User: What surface of the target, bacterial NGG1p interacting factor NIF3, does this nanobody cover?

Target: MYKIYFFVPETHVENVKNAMFANGAGQIGNYSCCAWQTIGEGQFMPLKSSNPFIGEQNKLEKVPEYKVEMLCSEQNIHEVIKALKTSHPYEEPAFEVVRLENF

Starting nanobody: QVQLQESGGGLVQPGGSLRLSCAASGSISNIRSMGWYRQDPGKGRELVALIFSDGDTYYAGSVKGRFTISRDNAKNTVYLEMSSLKPEDTAVYYCNAYQIIGEYSGENFWGQGTQVTVSS

Backbone model:
Amino acid sequence: MYKIYFFVPETHVENVKNAMFANGAGQIGNYSCCAWQTIGEGQFMPLKSSNPFIGEQNKLEKVPEYKVEMLCSEQNIHEVIKALKTSHPYEEPAFEVVRLENF
Amino acid sequence: QVQLQESGGGLVQPGGSLRLSCAASGSISNIRSMGWYRQDPGKGRELVALIFSDGDTYYAGSVKGRFTISRDNAKNTVYLEMSSLKPEDTAVYYCNAYQIIGEYSGENFWGQGTQVTVSS
Repeated sequence: MYKIYFFVPETHVENVKNAMFANGAGQIGNYSCCAWQTIGEGQFMPLKSSNPFIGEQNKLEKVPEYKVEMLCSEQNIHEVIKALKTSHPYEEPAFEVVRLENF
Repeated sequence: QVQLQESGGGLVQPGGSLRLSCAASGSISNIRSMGWYRQDPGKGRELVALIFSDGDTYYAGSVKGRFTISRDNAKNTVYLEMSSLKPEDTAVYYCNAYQIIGEYSGENFWGQGTQVTVSS
């Protein structure tokens, strides 16, 4: 069993979640579409090699975004990550995958 | 930096059709997606449909099969064809554009909204 979490702008949180659910994420027992999310503040500092921007090179930027968490089986993980990447507005979305222990 | 102008709202009978238009102007390079959101008074905005720069589309479940989003690149205009309209589709519809600014950053732009009313 994996936990996936990722970061996404408000305007795209629903389409990304639904793309992942359609590929089997968020299924826990007799429940589907299981996810948890919170609004937060992302930050980054653009470097010289980054694309043209709202912000300036070497200036810290802060943007509102959602952190979203959901569970995913080993069977579905590859298709779910593909769905995340293809539905996300960023070319390189921020996400992590954590293997869960059984107790 | 991106300006969005919606049109095409109005009053329509249940089962009727409308076409919404959203023309984009200004600094329109690197728009990753355009789409439509709708809002009832006092509630948050609900995503209705998206179209991405590669042509992929997304529809909310409540409108799938009844609404179609499309894009005319020559006019920088996105359309929402709405058919089989229901009273539940009554809302203010907002056009949205998401402009990519960096590898993992972007900005949302919104239109002023156009009213759609479905009633007999």

Expert: It covers a patch of loops and helices, centered on the target's Pro9, Thr11, His12, Asn15, Pro89 and Tyr90, and extending to Phe44 and Ile54. All structures and binding effects here are computed, not measured. Numbering is sequential along each chain, not an antibody scheme. Mutations are always in the nanobody, and the residues they touch are the target's. Each variant is compared with the parent, the best design so far.

User: What do N96R and Y104F do? In CDR3, Asn96 grazes Thr11, and Tyr104 grazes Phe44, Tyr90 and Glu92.

Expert: The variant is predicted to bind much more weakly, with no reliable pose. Such light contacts don't explain the drop.

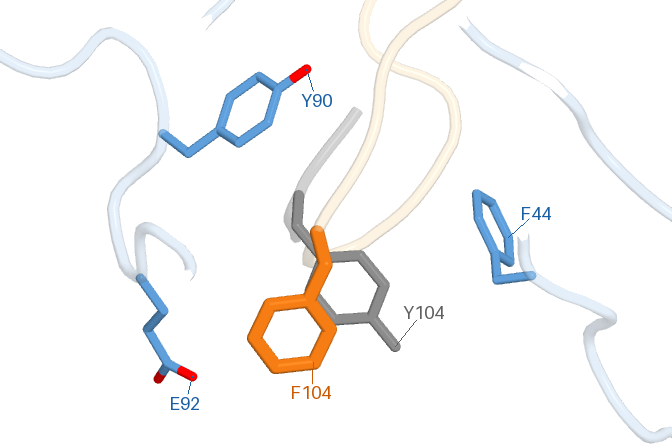
Y104F near the target's Phe44, Tyr90 and Glu92, with the old side chain gray, the new one orange and target residues blue. Here and below, any dashes link polar atoms that lie close in one sampled model; the description keeps to bonds found in a majority of the models.

User: And S33T, I101L and N108D? Ser33 in CDR1 hydrogen-bonds to His12, Ile101 rests on Ile54, and Asn108 packs and hydrogen-bonds with Thr11.

Expert: Predicted affinity falls sharply, and the pose is uncertain. The mutations are chemically mild, and no cause is evident.

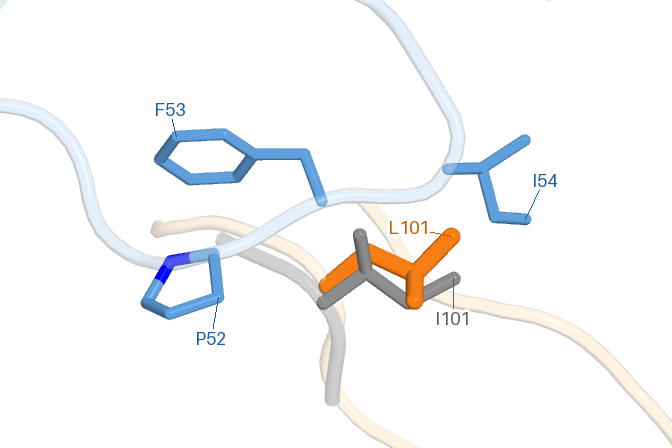
I101L, overlaid on the parent's pose, near the target's Pro52, Phe53 and Ile54.

User: How about L50Y, Y98V and G102Y? Leu50 in CDR2 touches Asn15, and Gly102 brushes Phe53. Tyr98 lies against Pro9, His12, Pro89 and Tyr90, hydrogen-bonding to the last.

Expert: The calculation strongly disfavors them and finds no dependable pose. Valine probably cannot fill the ring's space, though either new tyrosine might also crowd the interface.

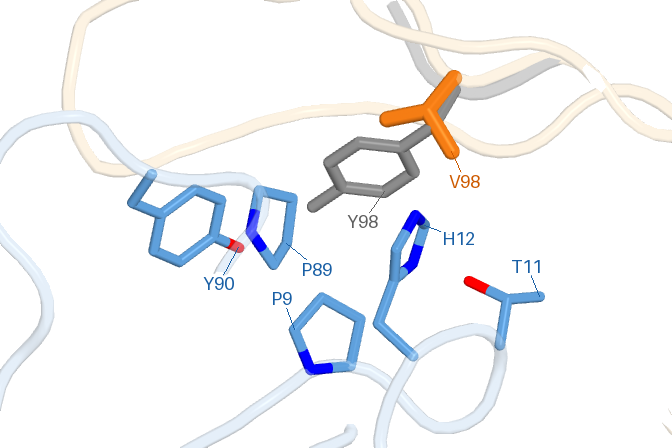
Y98V, overlaid on the parent's pose, near the target's Pro9, His12, Pro89 and Tyr90.

User: What about Y98F, I101L and E103K? Tyr98 and Ile101 sit as before, and Glu103 just reaches Tyr90.

Expert: They are predicted to boost binding greatly, and this becomes the parent. Phe98 keeps the ring's packing without the hydrogen bond, Leu101 packs on Ile54 and pairs backbones with it, and Lys103 forms a salt bridge with Glu92. Replacing a negative charge with a positive one near that glutamate plausibly helps, but no mutation is isolated.

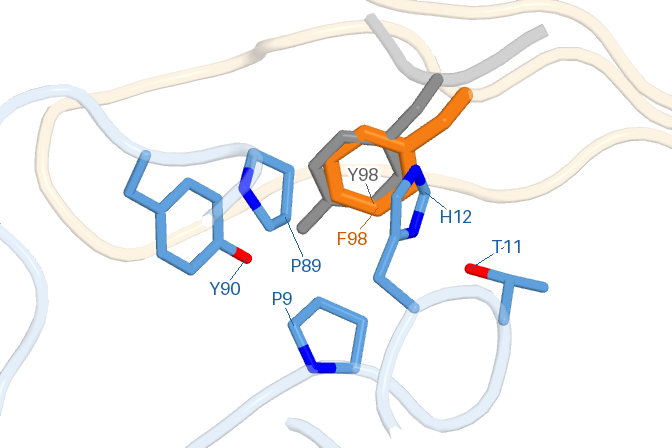
Y98F among the target's Pro9, His12, Pro89 and Tyr90.

User: What happens with N30G and N108Q? Asn30 has no lasting target contact, while Asn108 bonds to Thr11.

Expert: The modelled interaction gets much weaker, with no trustworthy pose. Glutamine may be too long for that hydrogen bond, or glycine may loosen CDR1.

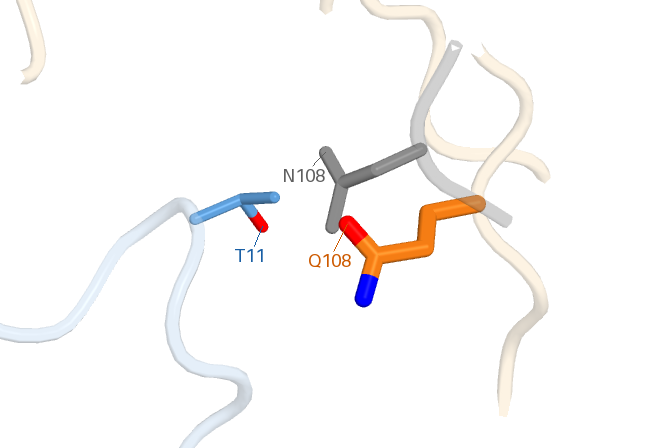
N108Q beside the target's Thr11.

User: And Y58F with F98Y? Tyr58 in CDR2 packs against Asn15 and hydrogen-bonds to Asn18, while Phe98 lies among the prolines, His12 and Tyr90.

Expert: Predicted affinity falls steeply, and no pose is convincing. Phe58 lacks the hydroxyl to bond with Asn18, and Tyr98 returns a polar group to a largely nonpolar site. Either could matter.

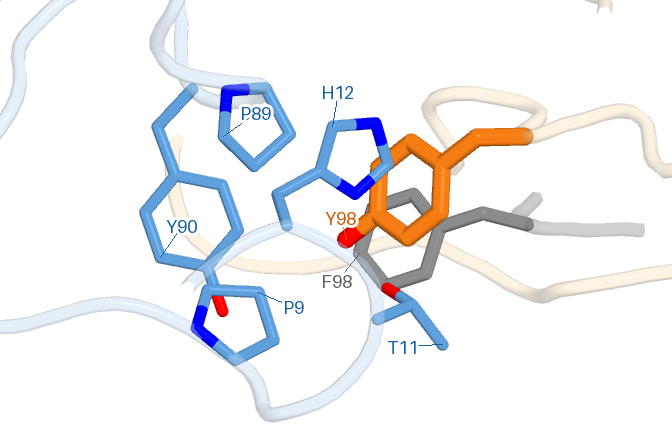
F98Y among the target's Pro9, His12, Pro89 and Tyr90.

User: How do F98D and G106S fare? Phe98 occupies that same cluster, and Gly106's backbone hydrogen-bonds to Tyr90.

Expert: They are predicted to diminish binding severely, leaving the pose unresolved. A small, charged aspartate probably suits those rings poorly, and serine may strain a backbone shape that glycine allows.

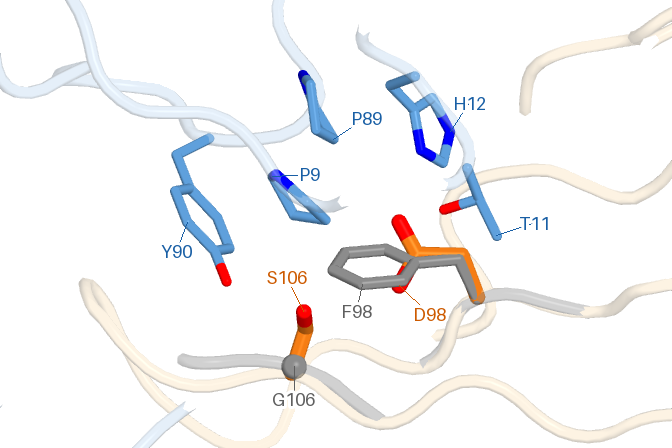
F98D and G106S, overlaid on the parent's pose, near the target's His12, Pro89 and Tyr90.

User: What of Y58D, L101F and G102R? Tyr58 meets Asn15 and Asn18, Leu101 holds Ile54, and Gly102 skims Phe53.

Expert: The variant is heavily disfavored by the calculation and has no clear pose. Aspartate probably lacks tyrosine's reach, and the bulkier CDR3 residues may not fit.

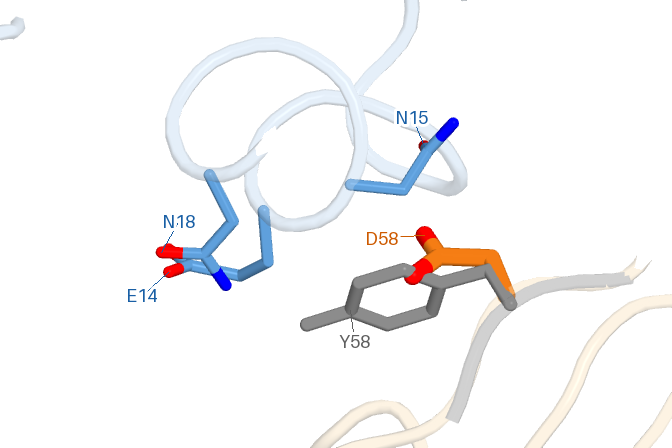
Y58D, overlaid on the parent's pose, near the target's Glu14, Asn15 and Asn18.

User: And Y104I with S105A? Both old residues lightly touch Phe44 and Tyr90, and Tyr104 also grazes Glu92.

Expert: Predicted affinity is essentially unchanged, so the parent stays. Ile104 grazes Tyr90 and Glu92, and Ala105 packs against Phe44. The nanobody's Lys103 gains contacts with Glu91 and Glu92, while its Arg32 loses a hydrogen bond to Pro89. Gains and losses may cancel.

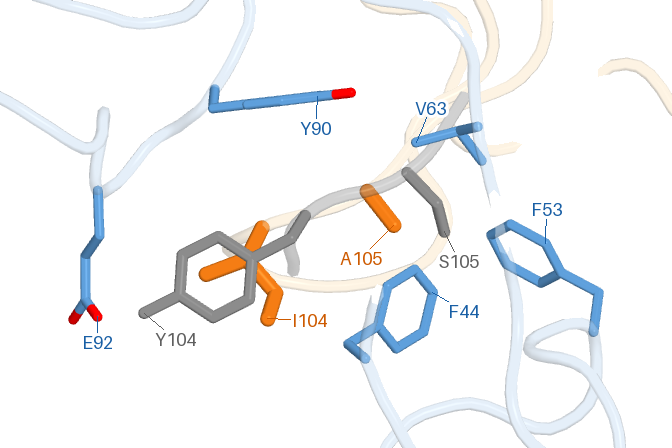
S105A and Y104I near the target's Phe44, Tyr90 and Glu92.

User: What do F52Y and L101S do? Phe52 in CDR2 leans on His12, and Leu101 on Ile54.

Expert: The variant is predicted to bind more weakly. Tyr52 keeps His12, packs on Ser87, and hydrogen-bonds to Asn15 and Ser87's backbone, but Ser101 makes no lasting contact. Losing the hydrophobic contact with Ile54 may be the cost, or the new hydroxyl may not repay its burial.

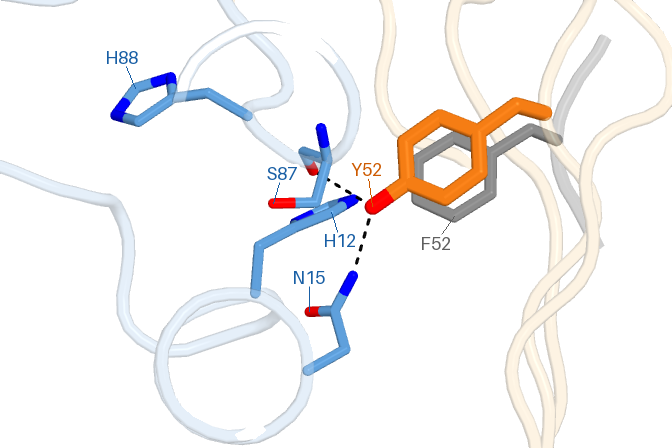
F52Y near the target's His12, Asn15 and Ser87.

User: How about R32L and L101I? Arg32 in CDR1 packs against Pro89 and hydrogen-bonds to its backbone, and Leu101 meets Ile54.

Expert: The modelled interaction gets far weaker, without a credible pose. Position 32 may need a long, positive side chain, and isoleucine's branching might disturb the backbone pairing with Ile54.

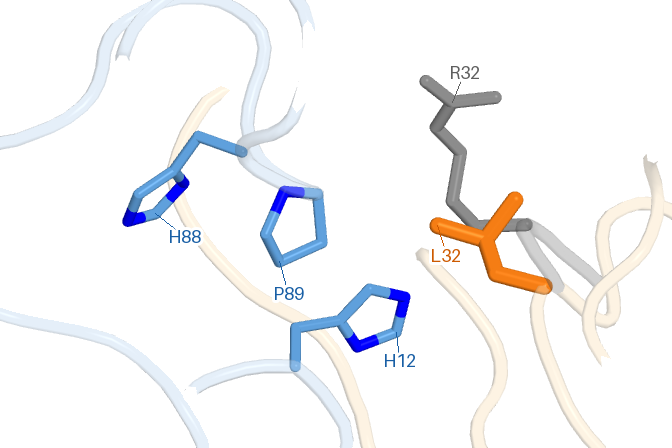
R32L near the target's His12, His88 and Pro89.

User: And L50W with K103Y? Leu50 sits against Asn15, and Lys103 pairs with Glu92.

Expert: Predicted affinity falls a long way, and no firm pose emerges. Tyrosine cannot form the salt bridge, and tryptophan may be too large at 50.

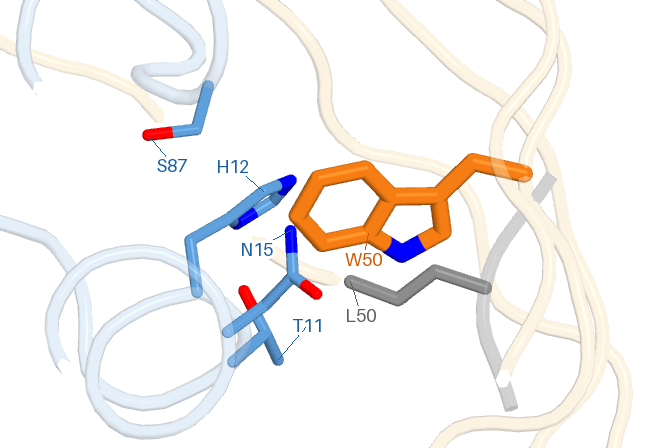
L50W near the target's Thr11, His12 and Asn15.

User: What about S33D and L101R? Ser33 bonds to His12, and Leu101 to Ile54's backbone.

Expert: They are predicted to diminish binding. Asp33 keeps the hydrogen bond and packs on His12, but Arg101 only brushes Phe53. The nanobody's Phe52 also leaves His12, and its Phe98 leaves Pro9. As with serine, losing Ile54 is a plausible cause.

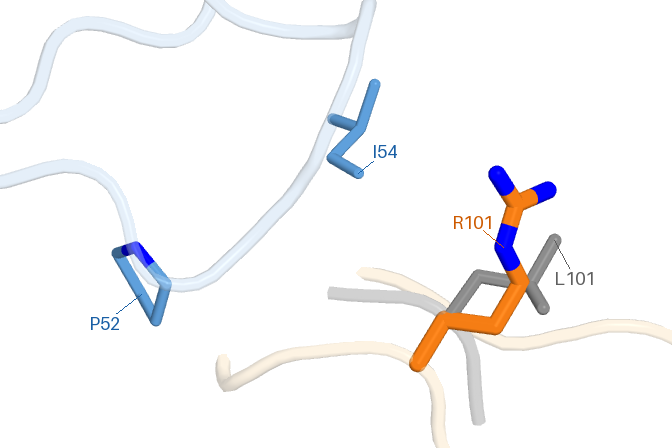
L101R near the target's Pro52 and Ile54.

User: What happens with R32K and N108D? Arg32 packs and hydrogen-bonds with Pro89, as Asn108 does with Thr11.

Expert: The variant is predicted to bind more tightly and becomes the parent. Lys32 keeps the packing without the hydrogen bond, so that bond seems dispensable. Asp108 keeps both Thr11 contacts, and its carboxylate may be a better hydrogen-bond acceptor, though the contacts don't settle the cause.

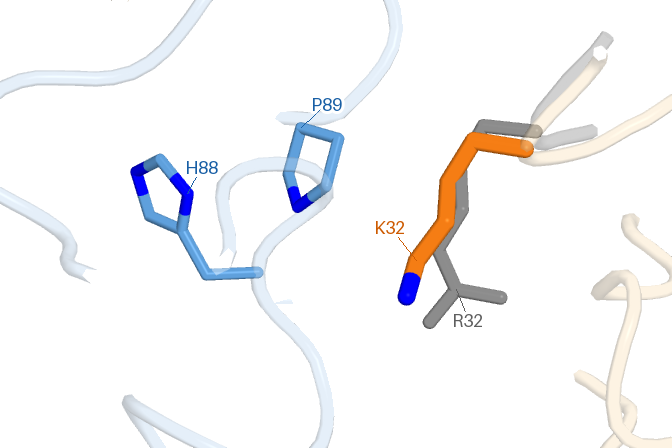
R32K beside the target's His88 and Pro89.

User: And S33T with G102S? Ser33 hydrogen-bonds to His12, and Gly102 now grazes the target's Pro52.

Expert: Predicted affinity rises, making this the parent. Thr33 keeps the bond, Ser102 brushes Phe44, and the nanobody's Phe52 moves from His12 to Ser87. Both mutations might steady their loops. This parent carries S33T, I101L and N108D, a trio strongly disfavored in the starting design, so context appears to matter.

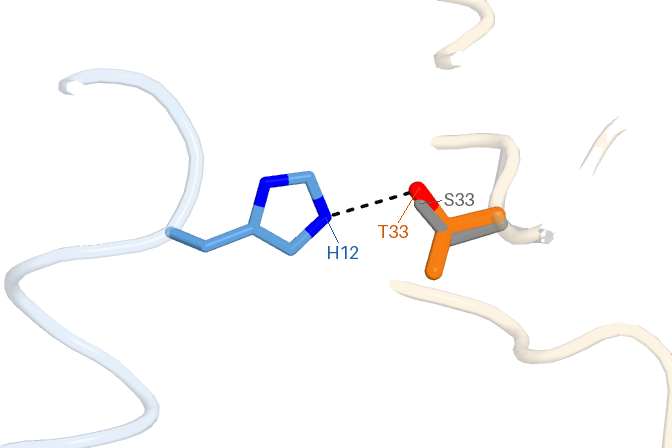
S33T beside the target's His12.

User: How do K32E and N96H fare? Lys32 rests on Pro89, and Asn96 grazes Thr11.

Expert: The modelled interaction gets much weaker, and the pose shifts. Glu32 packs on His12 instead, while His96 still grazes Thr11. The nanobody's Thr33 loses its bond to His12, and its Tyr37 trades Thr11 for Glu10. Charge reversal near the acidic loop containing Pro89 may be responsible, though His96 could contribute.

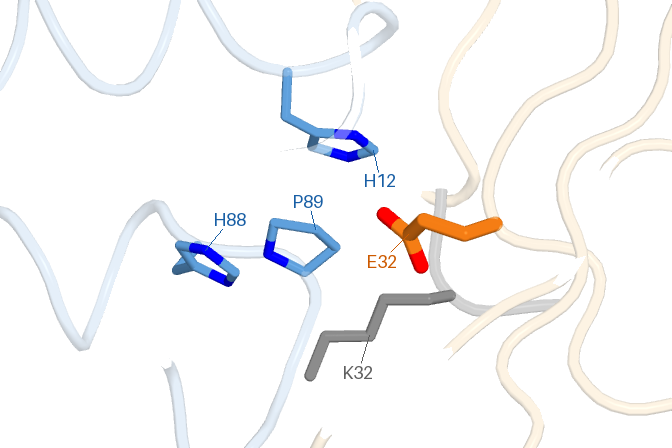
K32E near the target's His12, His88 and Pro89.

User: What about L50Y and F52Y? Leu50 packs against Asn15, and Phe52 against Ser87.

Expert: The calculation strongly disfavors them. Tyr50 packs on His12 and bonds to Thr11's backbone, and Tyr52 bonds to Asn15 and Ser87's backbone. However, the nanobody's Leu47 loses Asn15, and its Tyr104 loses Phe44. The extra bulk may disturb packing more than the hydrogen bonds repay.

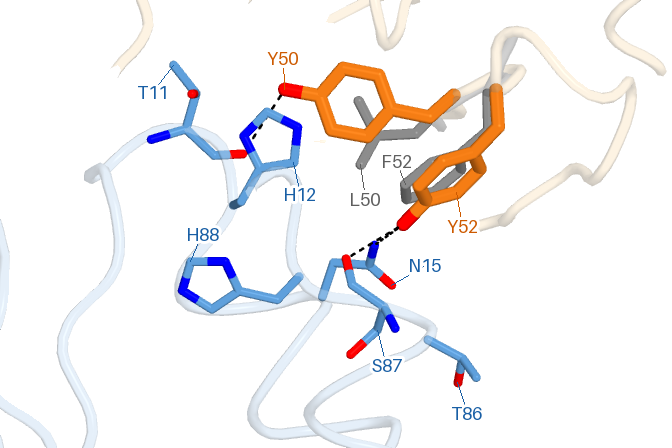
F52Y and L50Y near the target's Thr11, His12, Asn15 and Ser87.

User: Which design comes out best, and what does this target want?

Expert: The best combines R32K, S33T, Y98F, I101L, G102S, E103K and N108D. It has a confident modelled interface and is predicted to bind much more tightly than the start.

Final nanobody: QVQLQESGGGLVQPGGSLRLSCAASGSISNIKTMGWYRQDPGKGRELVALIFSDGDTYYAGSVKGRFTISRDNAKNTVYLEMSSLKPEDTAVYYCNAFQILSKYSGEDFWGQGTQVTVSS

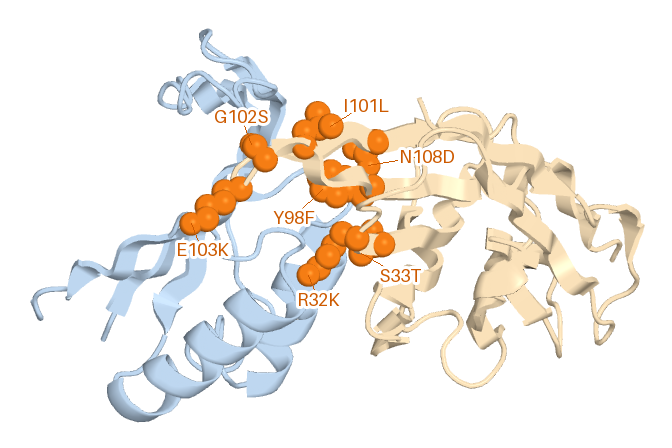
The final complex, with the target pale blue, the nanobody pale orange and changed side chains as orange spheres.

The predictions favor an aromatic ring, here phenylalanine, at nanobody position 98 against the target's Pro9, His12, Pro89 and Tyr90, and lysine at 103 opposite Glu92. They favor lysine at 32 over Pro89 and short hydrogen-bonding side chains, Thr33 and Asp108, facing His12 and Thr11. Leucine is favored at 101, although its Ile54 contact is not a steady part of the final interface.

The nanobody also retains Tyr37 and Trp110 on Thr11, Leu47 and Leu50 on Asn15, Tyr58 bonded to Asn18, and Ile100 and Gly106 against Tyr90.

The predictions disfavor variants with aromatics at 50, tyrosine at 52, small residues at 98, polar ones at 101, bulky ones at 102, or leucine or glutamate at 32. Since mutations always come in groups, these preferences remain inferences.